A phenylalanine on a β-strand, with aliphatic side chains beside it and several arginines nearby, is the most distinctive residue of this site. The target is an ArnR1-like winged helix-turn-helix domain-containing protein from a Thermoprotei archaeon, and its partner is a 90-residue minibinder. All structures and binding effects described here are computed predictions, and none has been measured.

Target sequence: MVSRLDAKDGRILYVLKVLKQHGLVRVRESLIHKIFYYITRDKLSVKFDFYDNVKFSYEIRERLEKLCERGYIRRIFLVARLGGVYIPLYSITEKGLEYLERRERLSKKDARIIEKFISKVAKKKSFRE

Starting binder: GKTRLEVHEDEQIGQRLIQIVAPSGNKVAMPASSEKPSREELLEFLDKVEKFLDELEEAVRRSGRGSESMRRLIEEFREAVREVREWLRQ

Predicted complex (target, then binder):
């Protein structure tokens, strides 16, 4: 029975929810990696491993794929006007939001860490891109 | 879910977008020039989506790390495009 996401998936969904609350309804994969890179080591109760020089976590990529397959998030390909180059964007679905409301057991500490970090950086154009 | 073809004003980027939405909820979106595109403009959009899908498929092939999930997604979008083309022919 797959009735509950684990703590790492829950934190990914929560990051996307908080980003959406700040007007970032669709975000690049790299922004998700970057947020966790800065908050995971000594702050969150969960840890992701990173390739530090590029702020990339293979585990986060794999979890994003599985969350998409299960319908908790979706991919949006925003194609440039000239076509050709693409960058997938991620958005939390209603299923993801309902999971957070009804089933997620995110600690108050981790929620506050995520909220404070995103609130601090959401206004920075370079971080949003 | 159902395949959809939608045009909306997008608040995050401040642009009008035309998008095809696959049954999974995944989307391909592009800037739209008009609020109510003509049949010809919709067909042109679908051609651009197919071109994008060809490029995405090639990128997945070259990476050597193409996941089965990405291949399934590409096929889902191709089927969605075929479905919308049939709607436009009626």
């Amino acid at each position: 029975m797959v009735s509950r996401l684990d703590a790492k998936d829950g934190r990914i969904l929560y990051v996307l929810k908080v980003l959406k609350q700040h007007g970032l309804v669709r975000v690049r994969e790299s922004l998700i990696h970057k947020i966790f890179y800065y908050i995971t080591r000594d702050k969150l109760s969960v840890k992701f491993d990173f390739y530090d020089n590029v702020k990339f976590s293979y585990e986060i990529r794999e979890r994003l794929e599985k969350l998409c397959e299960r319908g908790y998030i979706r991919r949006i390909f925003l194609v440039a006007r000239l076509g050709g180059v693409y960058i997938p964007l991620y958005s939390i679905t209603e299923k993801g939001l309902e999971y957070l409301e009804r089933r997620e057991r995110l600690s108050k500490k981790d929620a506050r860490i995520i909220e404070k970090f995103i609130s601090k950086v959401a206004k920075k154009k370079s971080f949003r891109e | 879910g159902k395949t959809r073809l939608e045009v909306h004003e997008d608040e995050q980027i401040g642009q009008r977008l035309i998008q095809i939405v696959a049954p999974s909820g995944n989307k391909v979106a592009m800037p739209a020039s008009s609020e109510k595109p003509s049949r010809e403009e919709l067909l042109e959009f679908l051609d651009k989506v197919e071109k994008f899908l060809d490029e995405l498929e090639e990128a997945v092939r070259r990476s050597g790390r193409g996941s089965e999930s990405m291949r399934r997604l590409i096929e889902e979008f191709r089927e969605a495009v075929r479905e919308v083309r049939e709607w436009l022919r009626q």

That phenylalanine is target F77. The binder's third strand pairs with its strand, K27 and A29 making backbone hydrogen bonds to target R75, F77 and V79. Binder V28, F52, L56, L73 and the binder's own F77 gather around the ring, while binder D10 forms a salt bridge with target R26. Each round modifies the parent sequence, meaning the best design so far.

Round 1 makes N26W/M30L/L56K/L73W, and the modelled interaction gets much weaker. In the parent, N26 hydrogen-bonds to the backbone of target R75, M30 rests on target V79, and both leucines touch target F77. The variant cannot be placed reliably. A charge and a bulky ring may suit this nonpolar cluster poorly, but no single substitution can be blamed.

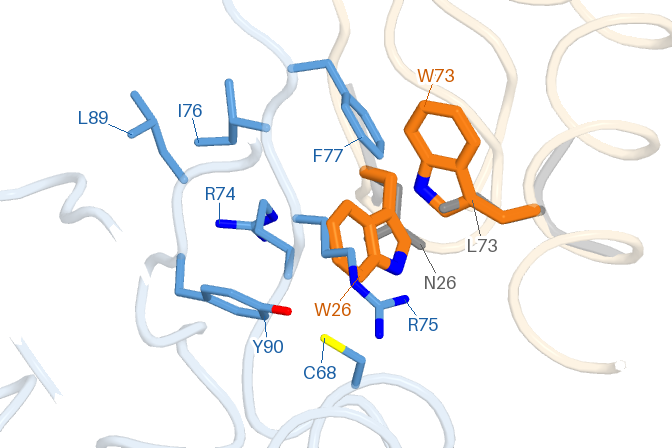
N26W and L73W, overlaid on the parent pose near target R75 and F77, with old side chains gray, new ones orange and target residues blue. Only one of the repeated predictions is pictured each time, with dashes for its possible hydrogen bonds; some don't hold up in repeat predictions, and the text doesn't count them.

Round 2, P31F, is predicted to be damaging. This third-strand proline only grazes target V79, and with phenylalanine the binding pose becomes uncertain. The ring may not fit, or proline's restraint on the backbone may be useful here.

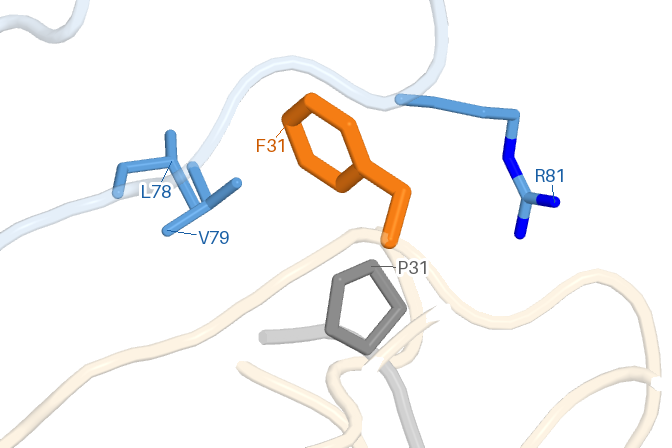
P31F beside target L78, V79 and R81.

With K27E/F52R in round 3, the modelled interaction weakens. Besides pairing through its backbone, K27 lies against target I76, while F52 on the first helix covers target F77, V79 and Y86. No dependable pose emerges. Putting arginine in that hydrophobic patch is a plausible cost, though the glutamate may also contribute.

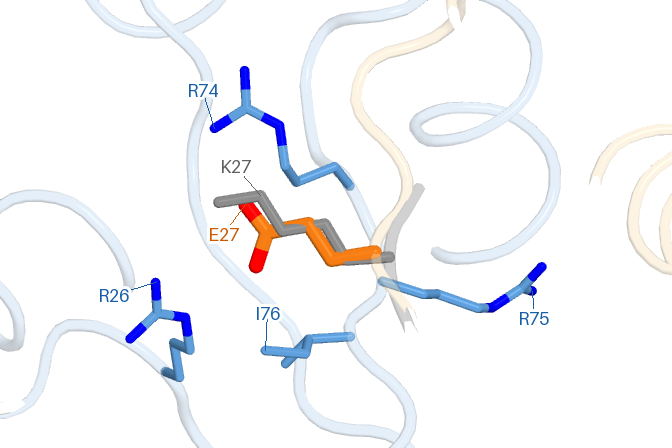
K27E with target R26, R74, R75 and I76.

Round 4 tries D10R, which is predicted to be very damaging. The first-strand aspartate pairs with target R26, and the variant has no well-defined placement. Reversing the charge probably turns an attraction into a repulsion between arginines.

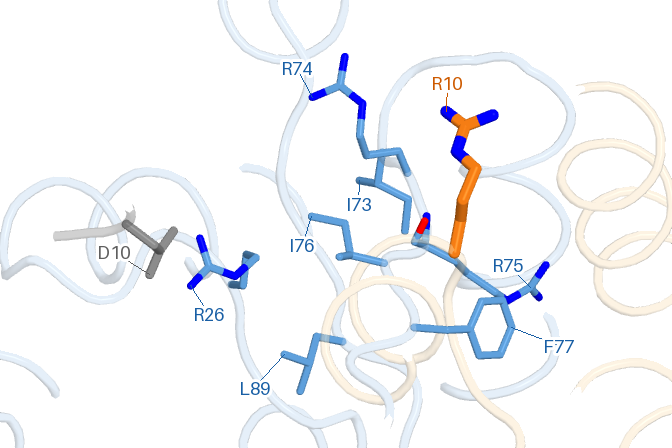
D10R, overlaid on the parent pose, with target R26, R74 and L89.

V28Q, in round 5, makes the modelled interaction weaker. Valine reaches from the third strand to target F77, whereas glutamine leaves the complex unresolved. A β-branched, nonpolar residue suits both a strand and an aromatic neighbour, and glutamine offers neither property.

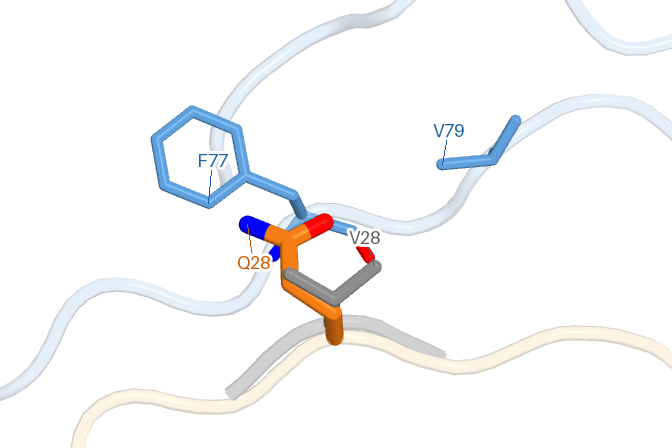
V28Q, overlaid on the parent pose, near target F77 and V79.

Round 6 introduces G25D, and the modelled interaction becomes far weaker. The backbone of this third-strand glycine hydrogen-bonds to target R74. An acid near an arginine might look attractive, yet the variant finds no reliable pose. The position may need glycine's small size or unusual backbone angles.

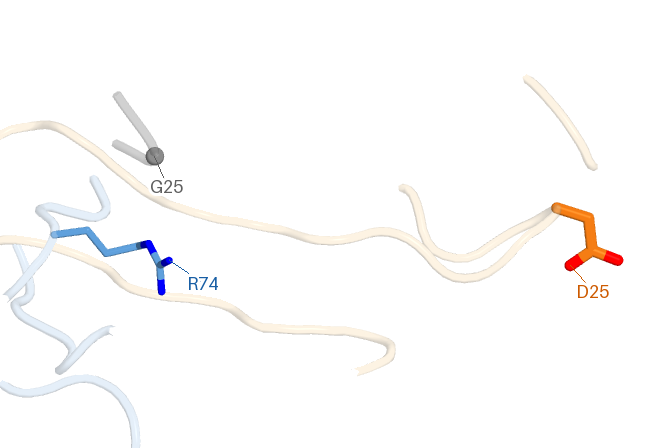
G25D, overlaid on the parent pose, beside target R74.

Round 7 combines L17F/N26Q/S69L/L73F and is predicted to be highly damaging. In the parent, these residues meet target L78, the R75 backbone, E69 and F77, respectively. Every replacement is larger, so crowding is a reasonable guess, but there is no trustworthy pose in which to locate it.

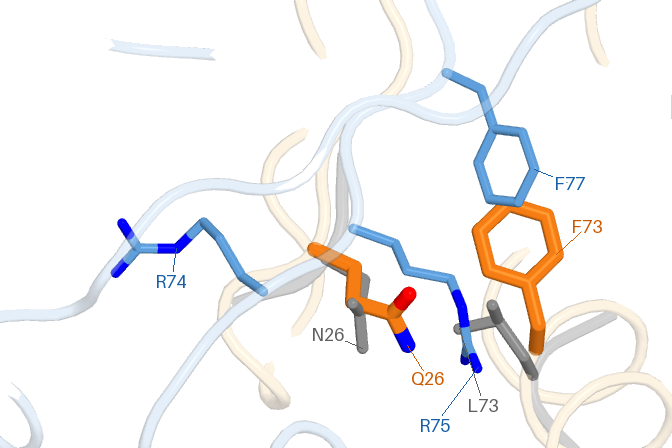
N26Q and L73F, overlaid on the parent pose, with target R74, R75 and F77.

In round 8, R72K is predicted to be tolerated, with essentially no change. Neither side chain at this second-helix position keeps a steady hold on the target, and the charge is conserved. Binder M70 now touches target F77, without evident benefit. The starting design remains the parent sequence.

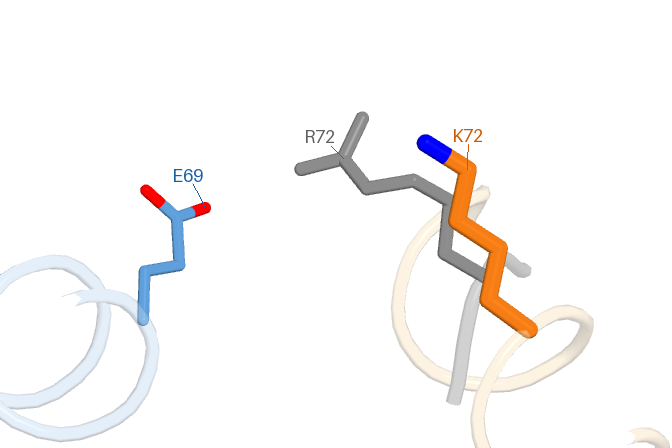
R72K with target E69.

Round 9 brings A22G/F77M, and the modelled interaction gets stronger. Position 22, on the second strand, has no lasting target contact before or after, and methionine gives up the packing that binder F77 made against target F77. Elsewhere, binder M70 settles against that ring, while binder S69 hydrogen-bonds to target R75 and binder L73 leans on the same arginine. Repacking along the second helix may explain the gain, though the two effects cannot be separated. Both substitutions are carried forward.

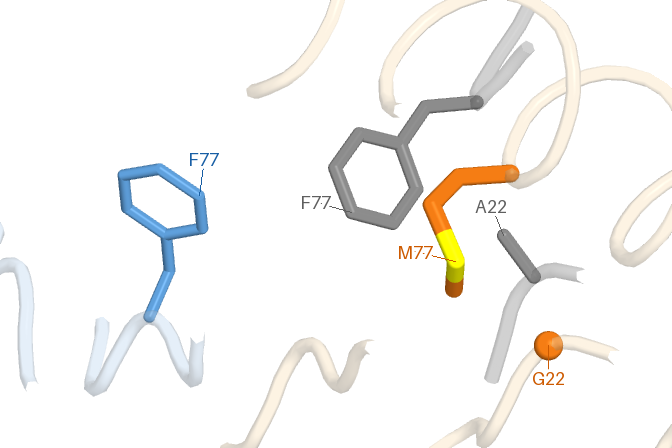
Binder F77M and A22G with target F77.

Q12E, in round 10, is predicted to be strongly damaging. The loop glutamine lies against target L24 and R26 and hydrogen-bonds to the backbone of target V25 and R26. Glutamate trades all this for a salt bridge with that arginine. It lacks glutamine's hydrogen-bond donor, and the charge pair apparently does not repay the lost fit.

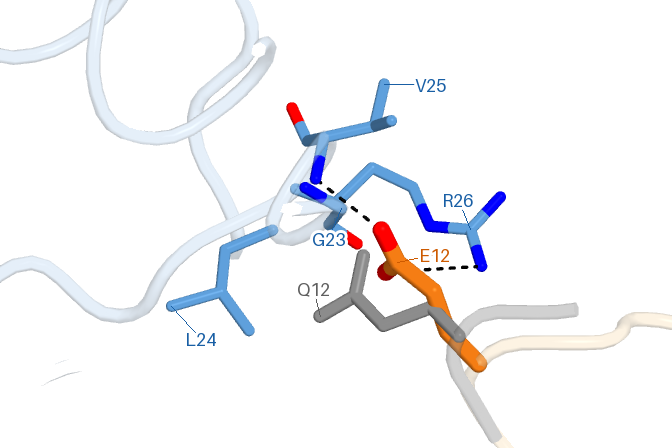
Q12E beside target L24, V25 and R26.

Round 11 makes D10N/F52M/A59L/R72I, and the modelled interaction is much weaker. Asparagine removes the charge paired with target R26, and methionine removes the ring covering target F77, V79 and Y86. Binder A59 and R72 only brush target Y86 and E69, respectively. The first two changes are thus the likelier culprits, but the variant's pose is too uncertain to tell.

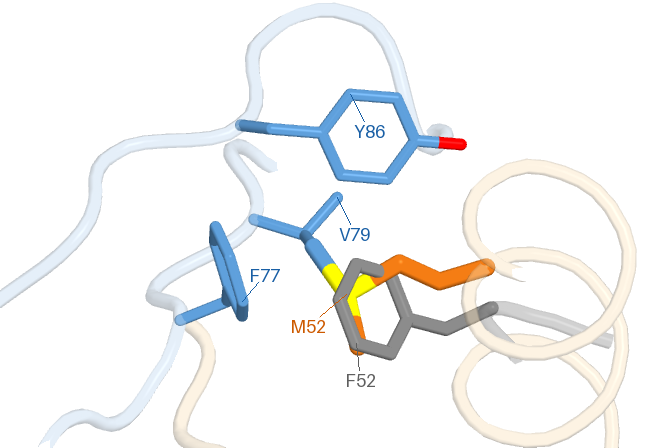
F52M among target F77, V79 and Y86.

Round 12 applies H8W/K27G/M30L/M77F, and the modelled interaction becomes much stronger. On the first strand, where histidine had no stable contact, tryptophan lies against target R26 and L89. Glycine at binder position 27 preserves the backbone pairing and removes a positive charge near target R74, at the price of packing against target I76. Leucine keeps the contact with target V79, and the restored phenylalanine meets target F77 again.

The binder also shifts. Its E6 replaces D10 as the salt-bridge partner of target R26, its I13 reaches target R28, and its Q12 lets go of target L24 and V25 while bonding to the backbone of target R128. A broad ring against arginine and relief of charge repulsion are both plausible benefits, but the credit belongs to the set. All four substitutions enter the parent sequence.

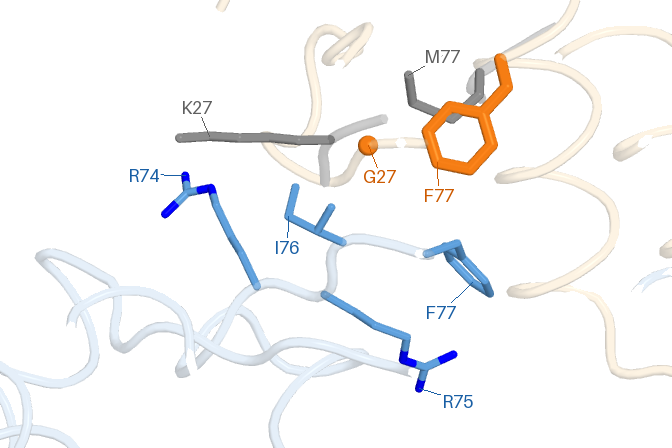
K27G and M77F with target R74, R75, I76 and F77.

Round 13, V28T, is predicted to be very damaging. Valine now only skims target F77 and V79, yet the similarly shaped threonine leaves no reliable pose. Such light contacts do not explain the size of the loss. Taken with V28Q, it suggests that polar groups are unwelcome beside the hydrophobic cluster.

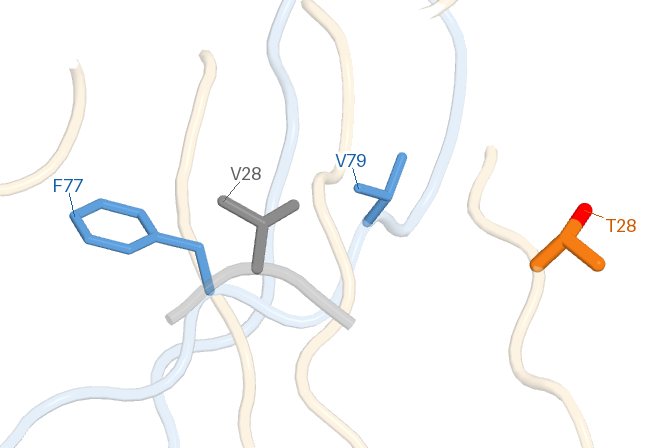
V28T, overlaid on the parent pose, near target F77 and V79.

In round 14, Q19I is predicted to be advantageous. The second-strand glutamine scarcely reaches target R26 and I76, whereas isoleucine sits against that I76. A strand-favoring, nonpolar side chain probably helps by covering the surface that binder K27 once touched. The gain comes even though binder W8 loses target L89 and binder R4 approaches the like-charged target R26. Q19I is kept.

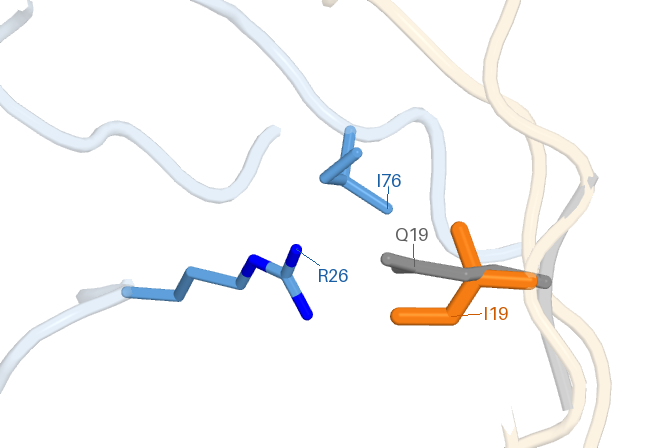
Q19I with target R26 and I76.

E11I, in round 15, leaves the modelled interaction far weaker. This loop glutamate makes only marginal contact with target R128, and the variant cannot be positioned with confidence. Lost electrostatic attraction or a disturbed loop could be responsible, but the contacts alone do not account for it.

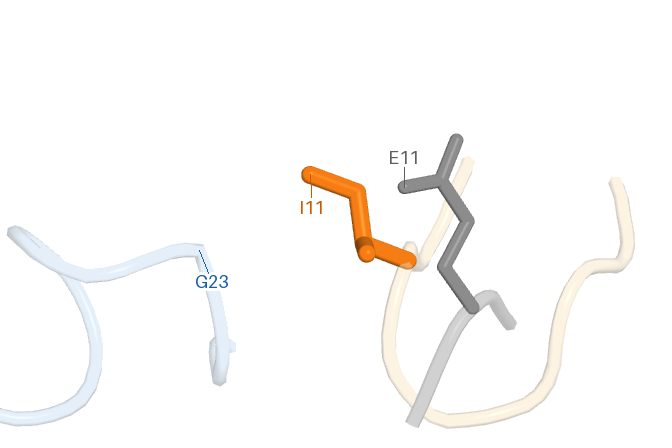
E11I with target G23.

Round 16 tests W8I/L30M, which is predicted to be highly damaging. The new side chains still touch target R26 and V79, respectively. Around them, the salt bridge to target R26 passes from binder E6 back to D10, binder R4 moves away from that arginine, and binder I13 leaves target R28 for L78. Tryptophan, leucine or both may therefore support the arrangement reached in round 12.

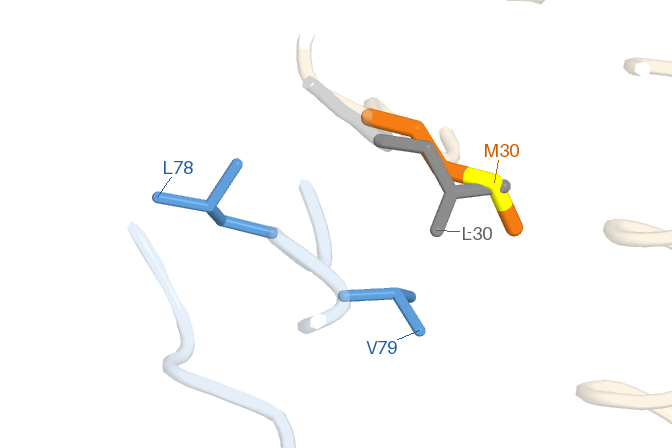
L30M beside target L78 and V79.

With I13R/K51Q in round 17, the modelled interaction is about unchanged. The loop isoleucine's contact with target R28 disappears, and binder position 51 stays at the fringe of target L82. New packing of binder W8 against target V25, and binder I19 against target R26, may compensate. The parent sequence stays as it is.

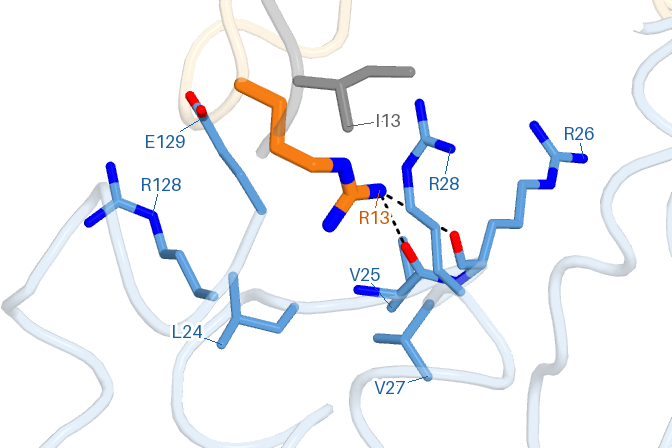
I13R with target R26, R28 and R128.

Round 18 makes Q15E/N26W/S69Q/M70N and is predicted to be severely damaging. In the parent, Q15 brushes target L78, N26 bonds to the backbone of target R75, S69 hydrogen-bonds to target E69, and M70 rests on target F77. No credible pose remains. N26W also appears in round 1, which makes it a suspect, but neither round isolates it.

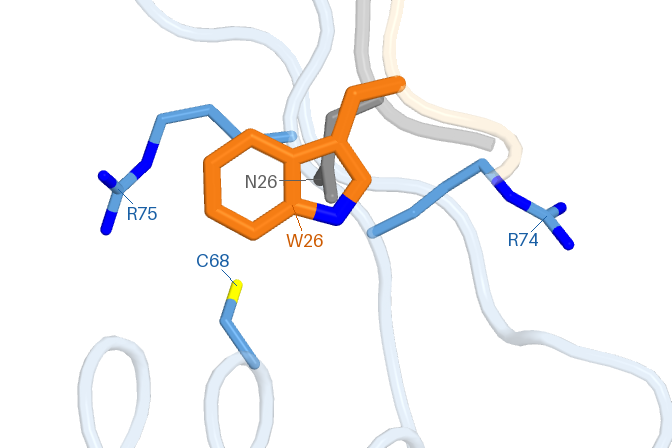
N26W near target C68, R74 and R75.

Round 19 tries E55F, and the modelled interaction gets weaker. From the first helix, glutamate lies against target L82 and G83 and hydrogen-bonds to the backbone of target G83 and G84. Phenylalanine touches both glycines but cannot make those bonds, which probably explains the loss. Binder Q12 also loses its bond to target R128, and binder I13 moves from target R28 to L78 and L89.

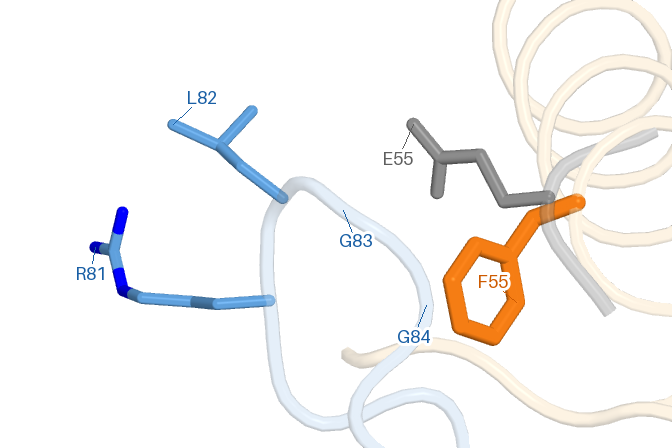
E55F beside target R81, L82, G83 and G84.

The best design is the parent sequence from round 14. It carries H8W/Q19I/A22G/K27G/M30L, its interface is confidently predicted, and its modelled interaction is much stronger than that of the starting design.

Final binder: GKTRLEVWEDEQIGQRLIIIVGPSGNGVALPASSEKPSREELLEFLDKVEKFLDELEEAVRRSGRGSESMRRLIEEFREAVREVREWLRQ

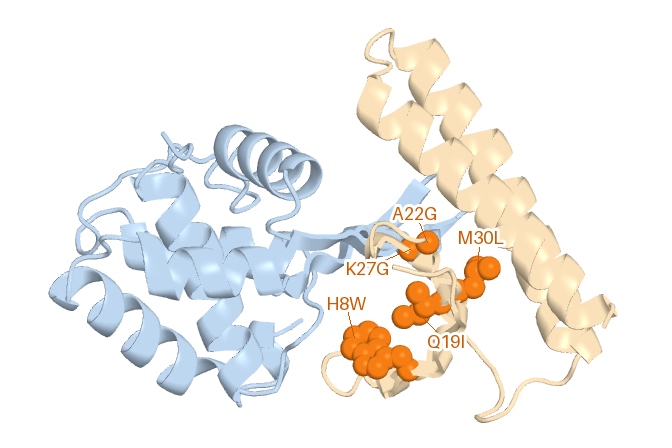
The final complex, with the target pale blue, the binder pale orange and side chains that differ from the start as orange spheres.

The predictions favor a binder that pairs its backbone with target R75, F77 and V79 through positions 27 and 29, and surrounds target F77 with nonpolar side chains, here binder F52, L56, M70, L73 and F77. Along the same target strand, they favor aliphatic partners: binder I19, L17 and L30 for target I76, L78 and V79. Binder G25, V28 and P31 are best retained, since every replacement tried is predicted to be damaging.

Around this core, the favored design offers target R26 an aromatic ring and an acid, binder W8 and E6, although neither contribution is isolated. It also holds the target backbone through the polar side chains of binder Q12, N26 and E55, and keeps binder E11 in the loop. The predictions argue against reversing the charge of binder D10, adding polarity or extra bulk around target F77, and exchanging hydrogen bonds to the target backbone for a salt bridge or a hydrophobic contact.